# Nanobody mutants against a Eubacteriales SmpA/OmlA lipoprotein

The target was a lipoprotein SmpA/OmlA domain-containing protein from Eubacteriales.

Target sequence: MSWIKRHKKLALFLALALIFLGWWWQRSQFTPERWAARPGERHHIVDDLLTQYGGLKGMSQEEVVSLLGPDTDGDQREERLTPGGPEARELLAYPIGSYGLGWGYLFVYLEDGAVTESRIYVD

Starting nanobody, numbered sequentially along the chain: QVQLQESGGGVVGPGGSLRLACAFSGRISDRTAFAWFRQTPGEERDFVAAIYVSSDYTSYGDFVEGRFTITRDNAKNTVNLQMNFLKPEDTADYYCAAIEFRRGGPPYEYWGQGTQVTVSS

Backbone model:
């Protein structure tokens, strides 16, 4: 009886933890709605996006923007000139939220009209 | 397999309105987005709007600035683009697309033939 009473508080804690983990897991699932509504929170769902859609590999630019919306114009487009020299690969860039002192971005690289690689970059 | 046909293009003065329609046939999965794109000669295709079958959530290109509205009519099997406050810069061929996303590879992509929108200056 004493053992059972001691474990009632543990059982309640574990139940509440499972409820919180279930709620948190639900919110980590990618949907186009969540992606568009909160650009600064995309880091919570970007891994599921890449899992659901095979790293976006083989998608055309039109398919990517139809799923994720228009890419950002800005500082991150200049980064695409670094990995291959001055004529670096075509890319789409999406902010995914802050990482420590900088911003995280999803870079979607295209060659010959198709995605070849997706990479998370921290500025 | 999806077939698409656009209609409703034409010529309009600045500030005018047009309504494009995209009739679709064939099976539509829950992982499908319908989208409008536009293109002028010598330029890349621009994203205009998309609507997701599973939720009717909509997304717009930045240049739209609240002037266009994409809607879906399940009874008529159409996806419509209401375009208001048209500017000369909106002159382009407008294309409807259906994009069926899948887990096991690249999406299936279906396109209409396009409809011309001309906004005279």
């Amino acid at each position: 009886m004493s053992w059972i009473k001691r474990h009632k508080k543990l059982a309640l804690f574990l139940a509440l933890a499972l409820i919180f983990l279930g709620w948190w897991w639900q919110r980590s699932q990618f949907t186009p709605e969540r992606w568009a509504a909160r650009p600064g929170e995309r880091h919570h769902i970007v891994d599921d996006l890449l899992t659901q859609y095979g790293g976006l590999k083989g998608m055309s630019q039109e398919e990517v923007v139809s799923l994720l919306g228009p890419d950002t114009d800005g500082d991150q487009r200049e980064e695409r000139l670094t990995p291959g020299g001055p004529e670096a690969r075509e890319l789409l860039a999406y902010p995914i939220g802050s990482y420590g002192l900088g911003w995280g971005y999803l870079f979607v690289y295209l060659e010959d009209g198709a995605v070849t690689e997706s990479r998370i970059y921290v500025d | 397999q999806v077939q698409l046909q656009e209609s409703g293009g034409g010529v309009v003065g600045p500030g005018g309105s047009l309504r494009l329609a995209c009739a679709f046939s064939g099976r539509i999965s829950d992982r499908t987005a319908f989208a409008w794109f536009r293109q002028t000669p010598g330029e890349e295709r621009d994203f205009v709007a998309a609507i997701y079958v599973s939720s009717d959530y909509t997304s717009y290109g930045d240049f739209v600035e609240g002037r266009f509205t994409i809607t879906r009519d399940n009874a008529k099997n159409t996806v419509n683009l209401q375009m208001n406050f048209l500017k000369p810069e909106d002159t382009a061929d407008y294309y409807c697309a259906a994009i069926e996303f899948r887990r096991g590879g690249p999406p299936y992509e279906y396109w209409g033939q396009g409809t011309q929108v001309t906004v005279s200056s």

All structures and binding effects described here were computed, not measured.

## CDR3, CDR2 and the edges of the site

The first mutant carried F101W. In the starting design, F101 of the binder's CDR3 nestled against target Y53, M59, E63 and L67. Predicted affinity fell sharply, so the starting design remained the incumbent. The mutant could not be placed reliably on the target. A plausible reason is that this largely hydrophobic patch had room for a phenyl ring but not for the bulkier indole.

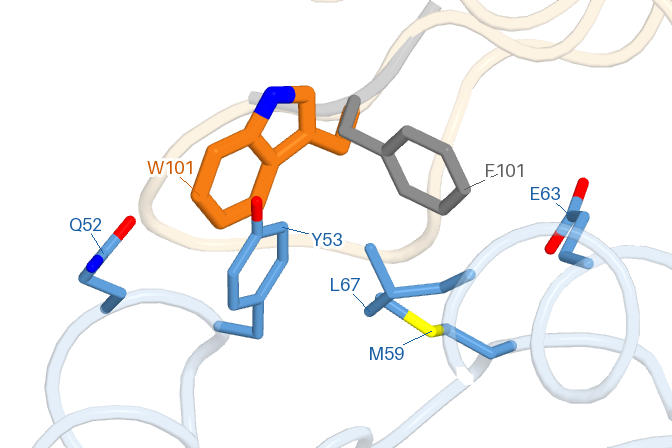
F101W laid onto the incumbent's pose, with the old side chain gray, the new one orange, and target Q52, Y53, M59, E63 and L67 blue. Dashes in these pictures mark polar contacts in a single prediction; the description keeps to bonds found in a majority of the models.

A50V/P106R altered a CDR2 alanine that grazed target S66 and a CDR3 proline that rested on target G58. This mutant came out behind the incumbent in the prediction, and its binding mode was uncertain. Valine may have crowded S66, or arginine may have been unwelcome near the positive charge of target K57, but the two effects could not be separated.

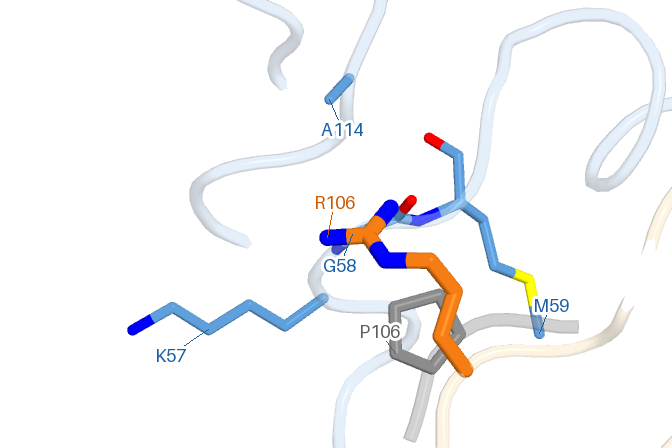
P106R superimposed on the incumbent's pose, beside target K57, G58 and M59.

S59G/P106N replaced the same proline along with CDR2 S59, which only brushed target G69. The pair was predicted to be deleterious. With no dependable model of the complex, contacts could not explain the loss, although glycine might have loosened the strand it sat in.

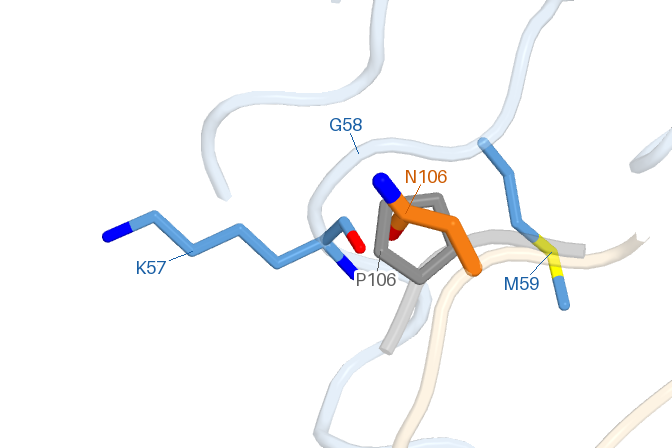
P106N with target K57, G58 and M59.

In Y57L/I99Y, the mutations fell on a CDR2 tyrosine lying against target E33 and A36 and a CDR3 isoleucine touching target E63. The mutant was predicted to bind far more weakly than the incumbent, and it had no clear docking position. Leucine may have fitted the target helix poorly, or the new tyrosine may have buried a hydroxyl without a partner.

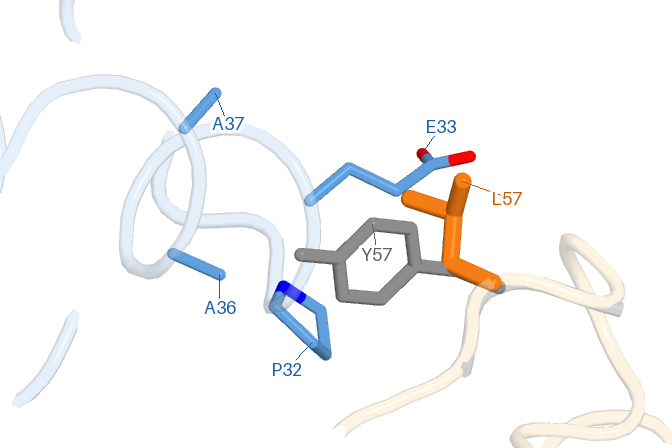
Y57L laid onto the incumbent's pose, near target P32, E33, A36 and A37.

S59H/R103Q changed two peripheral binder residues: S59, in glancing contact with target G69, and CDR3 R103, just within reach of target Q52. These mutations were expected to hurt considerably. No trustworthy pose emerged, and the faint original contacts did not account for so large a drop.

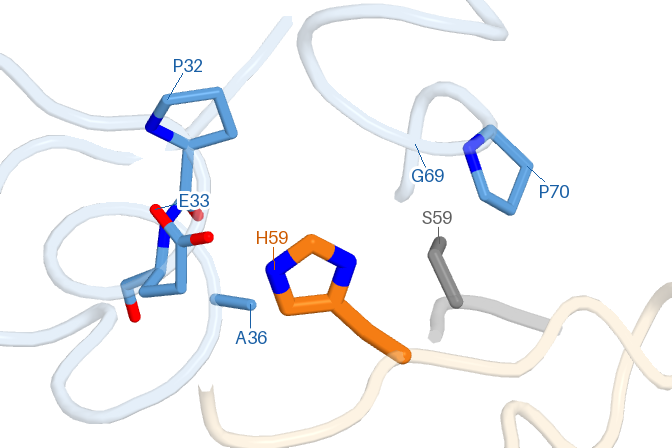
S59H with target P32, E33, A36, G69 and P70.

P106G, on its own, removed the binder's proline ring from its place against target G58. It was predicted to be roughly neutral, and the incumbent was retained. Glycine made no lasting contact with the target, which suggested that the proline's packing contributed little. Losing that packing was therefore unlikely to be the whole explanation for the earlier P106R and P106N pairs.

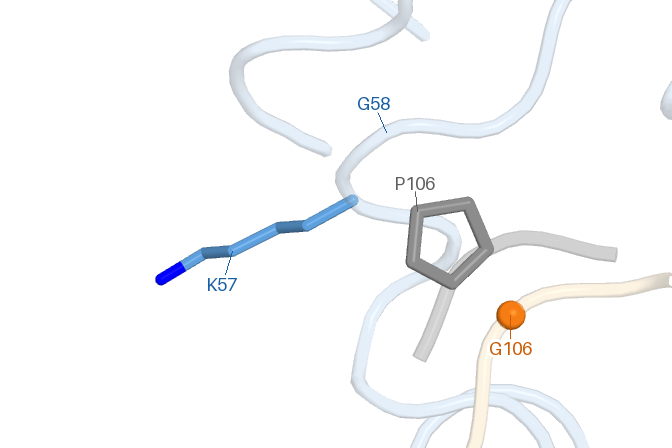
P106G next to target K57 and G58.

Y52D replaced a CDR2 tyrosine that lay against target P32, S66 and L67 and hydrogen-bonded to the backbone of the latter two. The mutant came out far behind in the prediction, with its placement unresolved. Aspartate was probably too short to cover this surface, and its carboxylate could not donate a hydrogen bond to a backbone carbonyl.

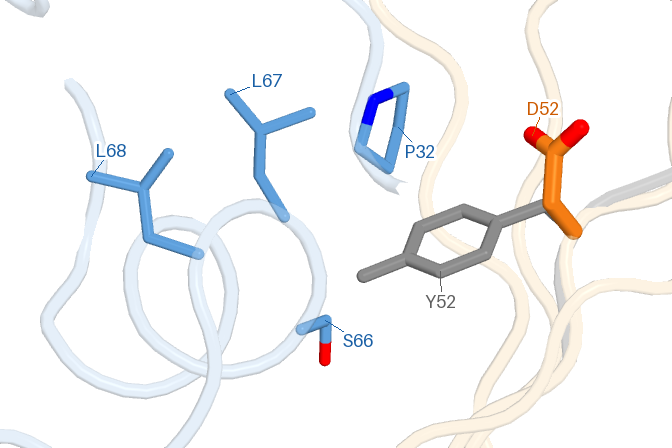
Y52D overlaid on the incumbent's pose, with target P32, S66, L67 and L68.

R31L/F101M paired a change at CDR1 R31, which skimmed target Q52 and Y53, with another at the phenylalanine seated on target Y53, M59, E63 and L67. Predicted affinity dropped steeply, and no reliable contacts could be assigned. Flexible methionine may have filled the patch less well than a flat ring, though loss of the arginine could also have mattered.

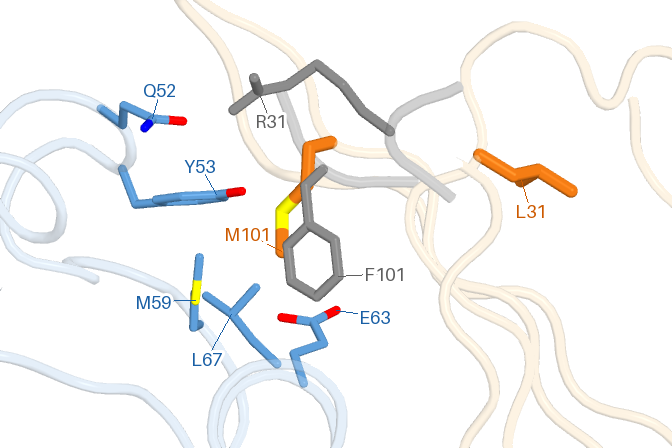
R31L/F101M laid onto the incumbent's pose, around target Q52, Y53, M59, E63 and L67.

Y52L/R103N exchanged the tyrosine bonded to the target backbone at S66 and L67, together with the arginine at the fringe of target Q52. The combination was predicted to be strongly deleterious and gave no convincing complex. Leucine offered a hydrophobic surface but neither a ring nor a hydrogen-bond donor, a possible cause that could not be disentangled from R103N.

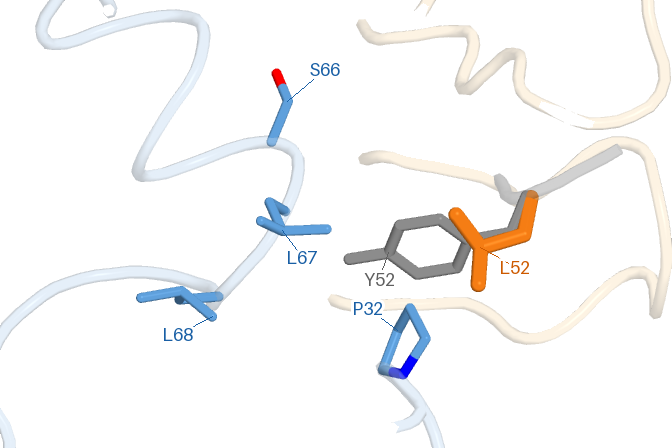
Y52L superimposed on the incumbent's pose, near target P32, S66, L67 and L68.

Y52W/F101W enlarged two binder aromatics, the first touching target P32, S66 and L67 and the second target Y53, M59, E63 and L67. Much weaker binding was predicted, and the mutant's position on the target was uncertain. Because F101W had been very costly by itself, this result said little about tryptophan at position 52.

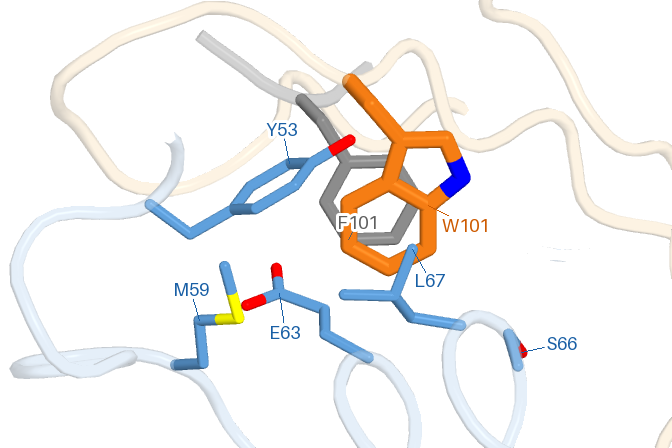
F101W in the double mutant, with target Y53, M59, E63, S66 and L67.

## Around target glutamates E33 and E63

S55D/S59E substituted two CDR2 serines. S55 had hydrogen-bonded to target E33, while S59 had lightly touched target G69. The mutant was expected to bind much more weakly than the incumbent, which was still the starting design. Although no firm pose was available, repulsion between the new aspartate and target E33 was a reasonable suspect, with S59E possibly adding to the cost.

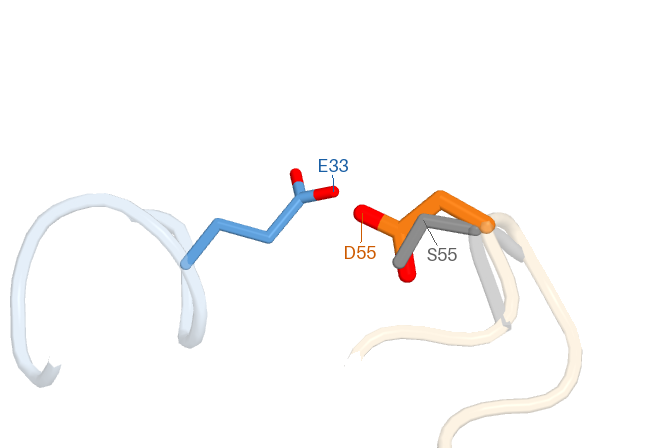
S55D laid onto the incumbent's pose, beside target E33.

E109N changed a CDR3 glutamate that hydrogen-bonded to target S60 and lay against the similarly charged target E63. Predicted affinity rose greatly, and this mutant became the incumbent. N109 no longer bonded to S60 but formed a hydrogen bond with E63. The gain probably came from replacing a repelling carboxylate with a neutral amide that could donate to the target's acid, an exchange apparently worth more than the lost bond.

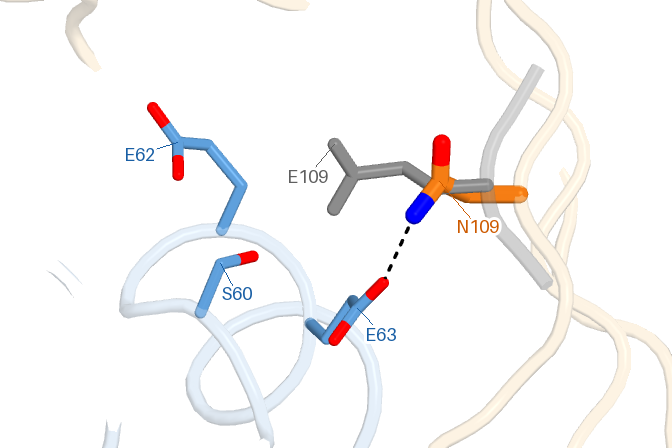
E109N with target S60, E62 and E63.

## The CDR3 prolines and other loop contacts

Y57N/P106D was built on the E109N incumbent, in which binder Y57 leaned on target E33 and A36 and binder P106 on target G58. In the prediction it fell far behind. N57 still touched E33 but lost A36, and D106 made only marginal contact with target K57. Since glycine had been tolerated at 106, reduced nonpolar coverage at 57 was a likely contributor, but a penalty specific to aspartate could not be excluded.

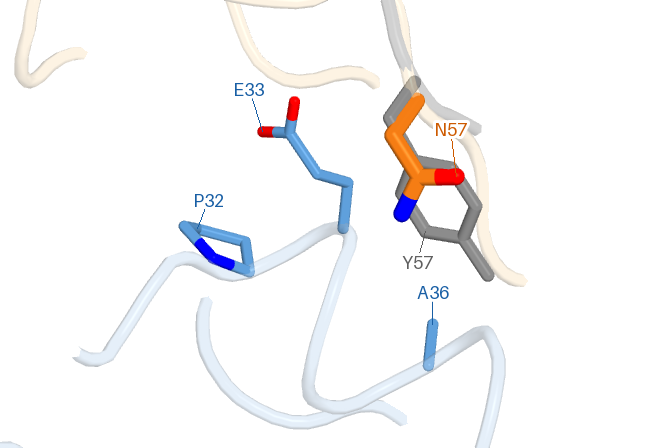
Y57N with target P32, E33 and A36.

R31N/P107E replaced the CDR1 arginine, which in this incumbent hydrogen-bonded to target Y53, and a CDR3 proline set against target M59 and E63. The mutations were expected to hurt badly and were not kept. The complex could not be modelled with confidence. Glutamate at 107 may have restored the kind of repulsion with E63 that E109N had seemed to relieve, and the shorter asparagine may have failed to reach Y53.

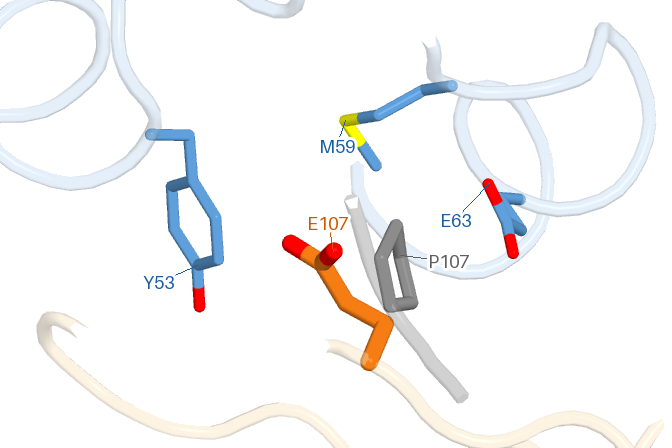
P107E with target Y53, M59 and E63.

## The target helices at P32–A36 and E62–L67

Y57F/I99F put phenylalanine in place of both the binder tyrosine on target E33 and A36 and the binder isoleucine on target E63. The pair was predicted to be beneficial and joined E109N in a new incumbent. F57 kept its predecessor's contacts and added target P32, while F99 spread across target E62, E63 and S66. Elsewhere, binder A50 settled against target S66 and binder D62 against target P70.

Broader packing on both helices was the likely explanation, though neither mutation was tested alone. The contrast with Y57L/I99Y suggested that fine details mattered, such as side-chain shape at 57 or a single hydroxyl at 99.

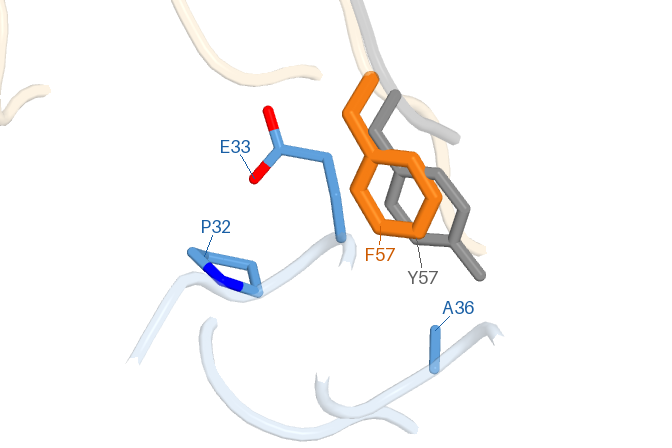
Y57F beside target P32, E33 and A36.

Y52H/F57M changed two CDR2 rings. In the incumbent, Y52 touched target P32 and L67 and bonded to the backbone of target S66 and L67, while F57 covered target P32, E33 and A36. The mutant came out ahead in the prediction, and both mutations were kept. H52 retained the P32 contact and the bond to the S66 backbone but let go of L67. M57 covered the same residues as F57.

Other contacts shifted as well. Binder S55 packed against target E33, binder F101 regained contact with target E63, and binder G104 formed a backbone-to-backbone hydrogen bond with target Q52, while binder D62 left target P70. Histidine may have preserved the essentials of tyrosine, a ring and a donor, in a smaller form, and the pair may have let the loops seat more favorably. Neither mutation could be credited separately.

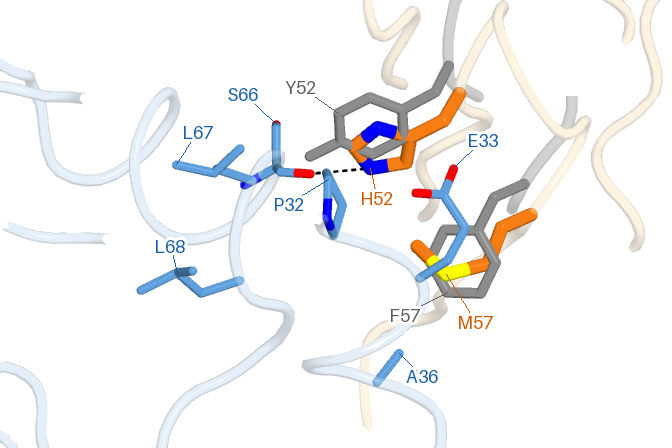
Y52H/F57M with target P32, E33, A36, S66, L67 and L68.

## The interface as a whole

The best design carried Y52H/Y57M/I99F/E109N. It had a confidently modelled interface and was predicted to bind far more tightly than the starting nanobody.

Final sequence: QVQLQESGGGVVGPGGSLRLACAFSGRISDRTAFAWFRQTPGEERDFVAAIHVSSDMTSYGDFVEGRFTITRDNAKNTVNLQMNFLKPEDTADYYCAAFEFRRGGPPYNYWGQGTQVTVSS

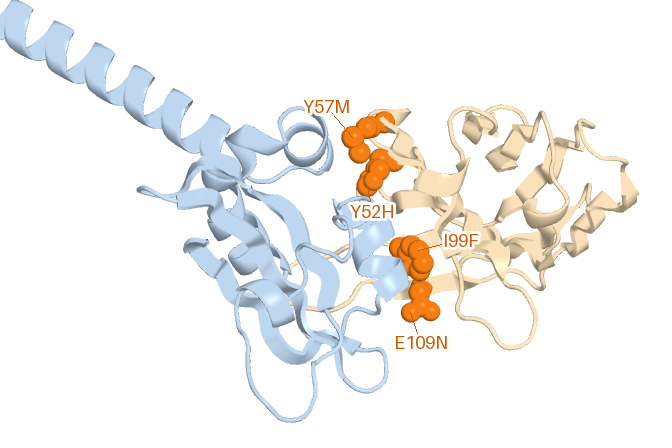
The whole final complex, with the target pale blue, the binder pale orange and the side chains that differ from the start as orange spheres.

The predictions favored a binder that met the target's acidic E62–L67 helix with hydrophobic surfaces and neutral hydrogen-bond donors. The clearest preference was for asparagine over glutamate at binder position 109, facing target E63. Phenylalanine was favored at 101, in the patch formed by target Y53, M59 and L67, and at 99 as part of a pair. Binder P107 and framework residues F37, F47 and W111 also packed along this helix, although the framework was never varied.

In CDR2, the favored designs had a modest ring bearing a donor at 52, either histidine or tyrosine, to reach the target backbone at S66. They also had serine at 55 beside target E33, and methionine or phenylalanine at 57 over target P32, E33 and A36. Binder position 106 seemed to contribute little, since it tolerated glycine.

The predictions argued against tryptophan at 101, aspartate at 52 and glutamate at 109. With less certainty, because the evidence came from double mutants, they also disfavored acids at 55 and 107, leucine at 52, leucine or asparagine at 57, tyrosine at 99 and methionine at 101.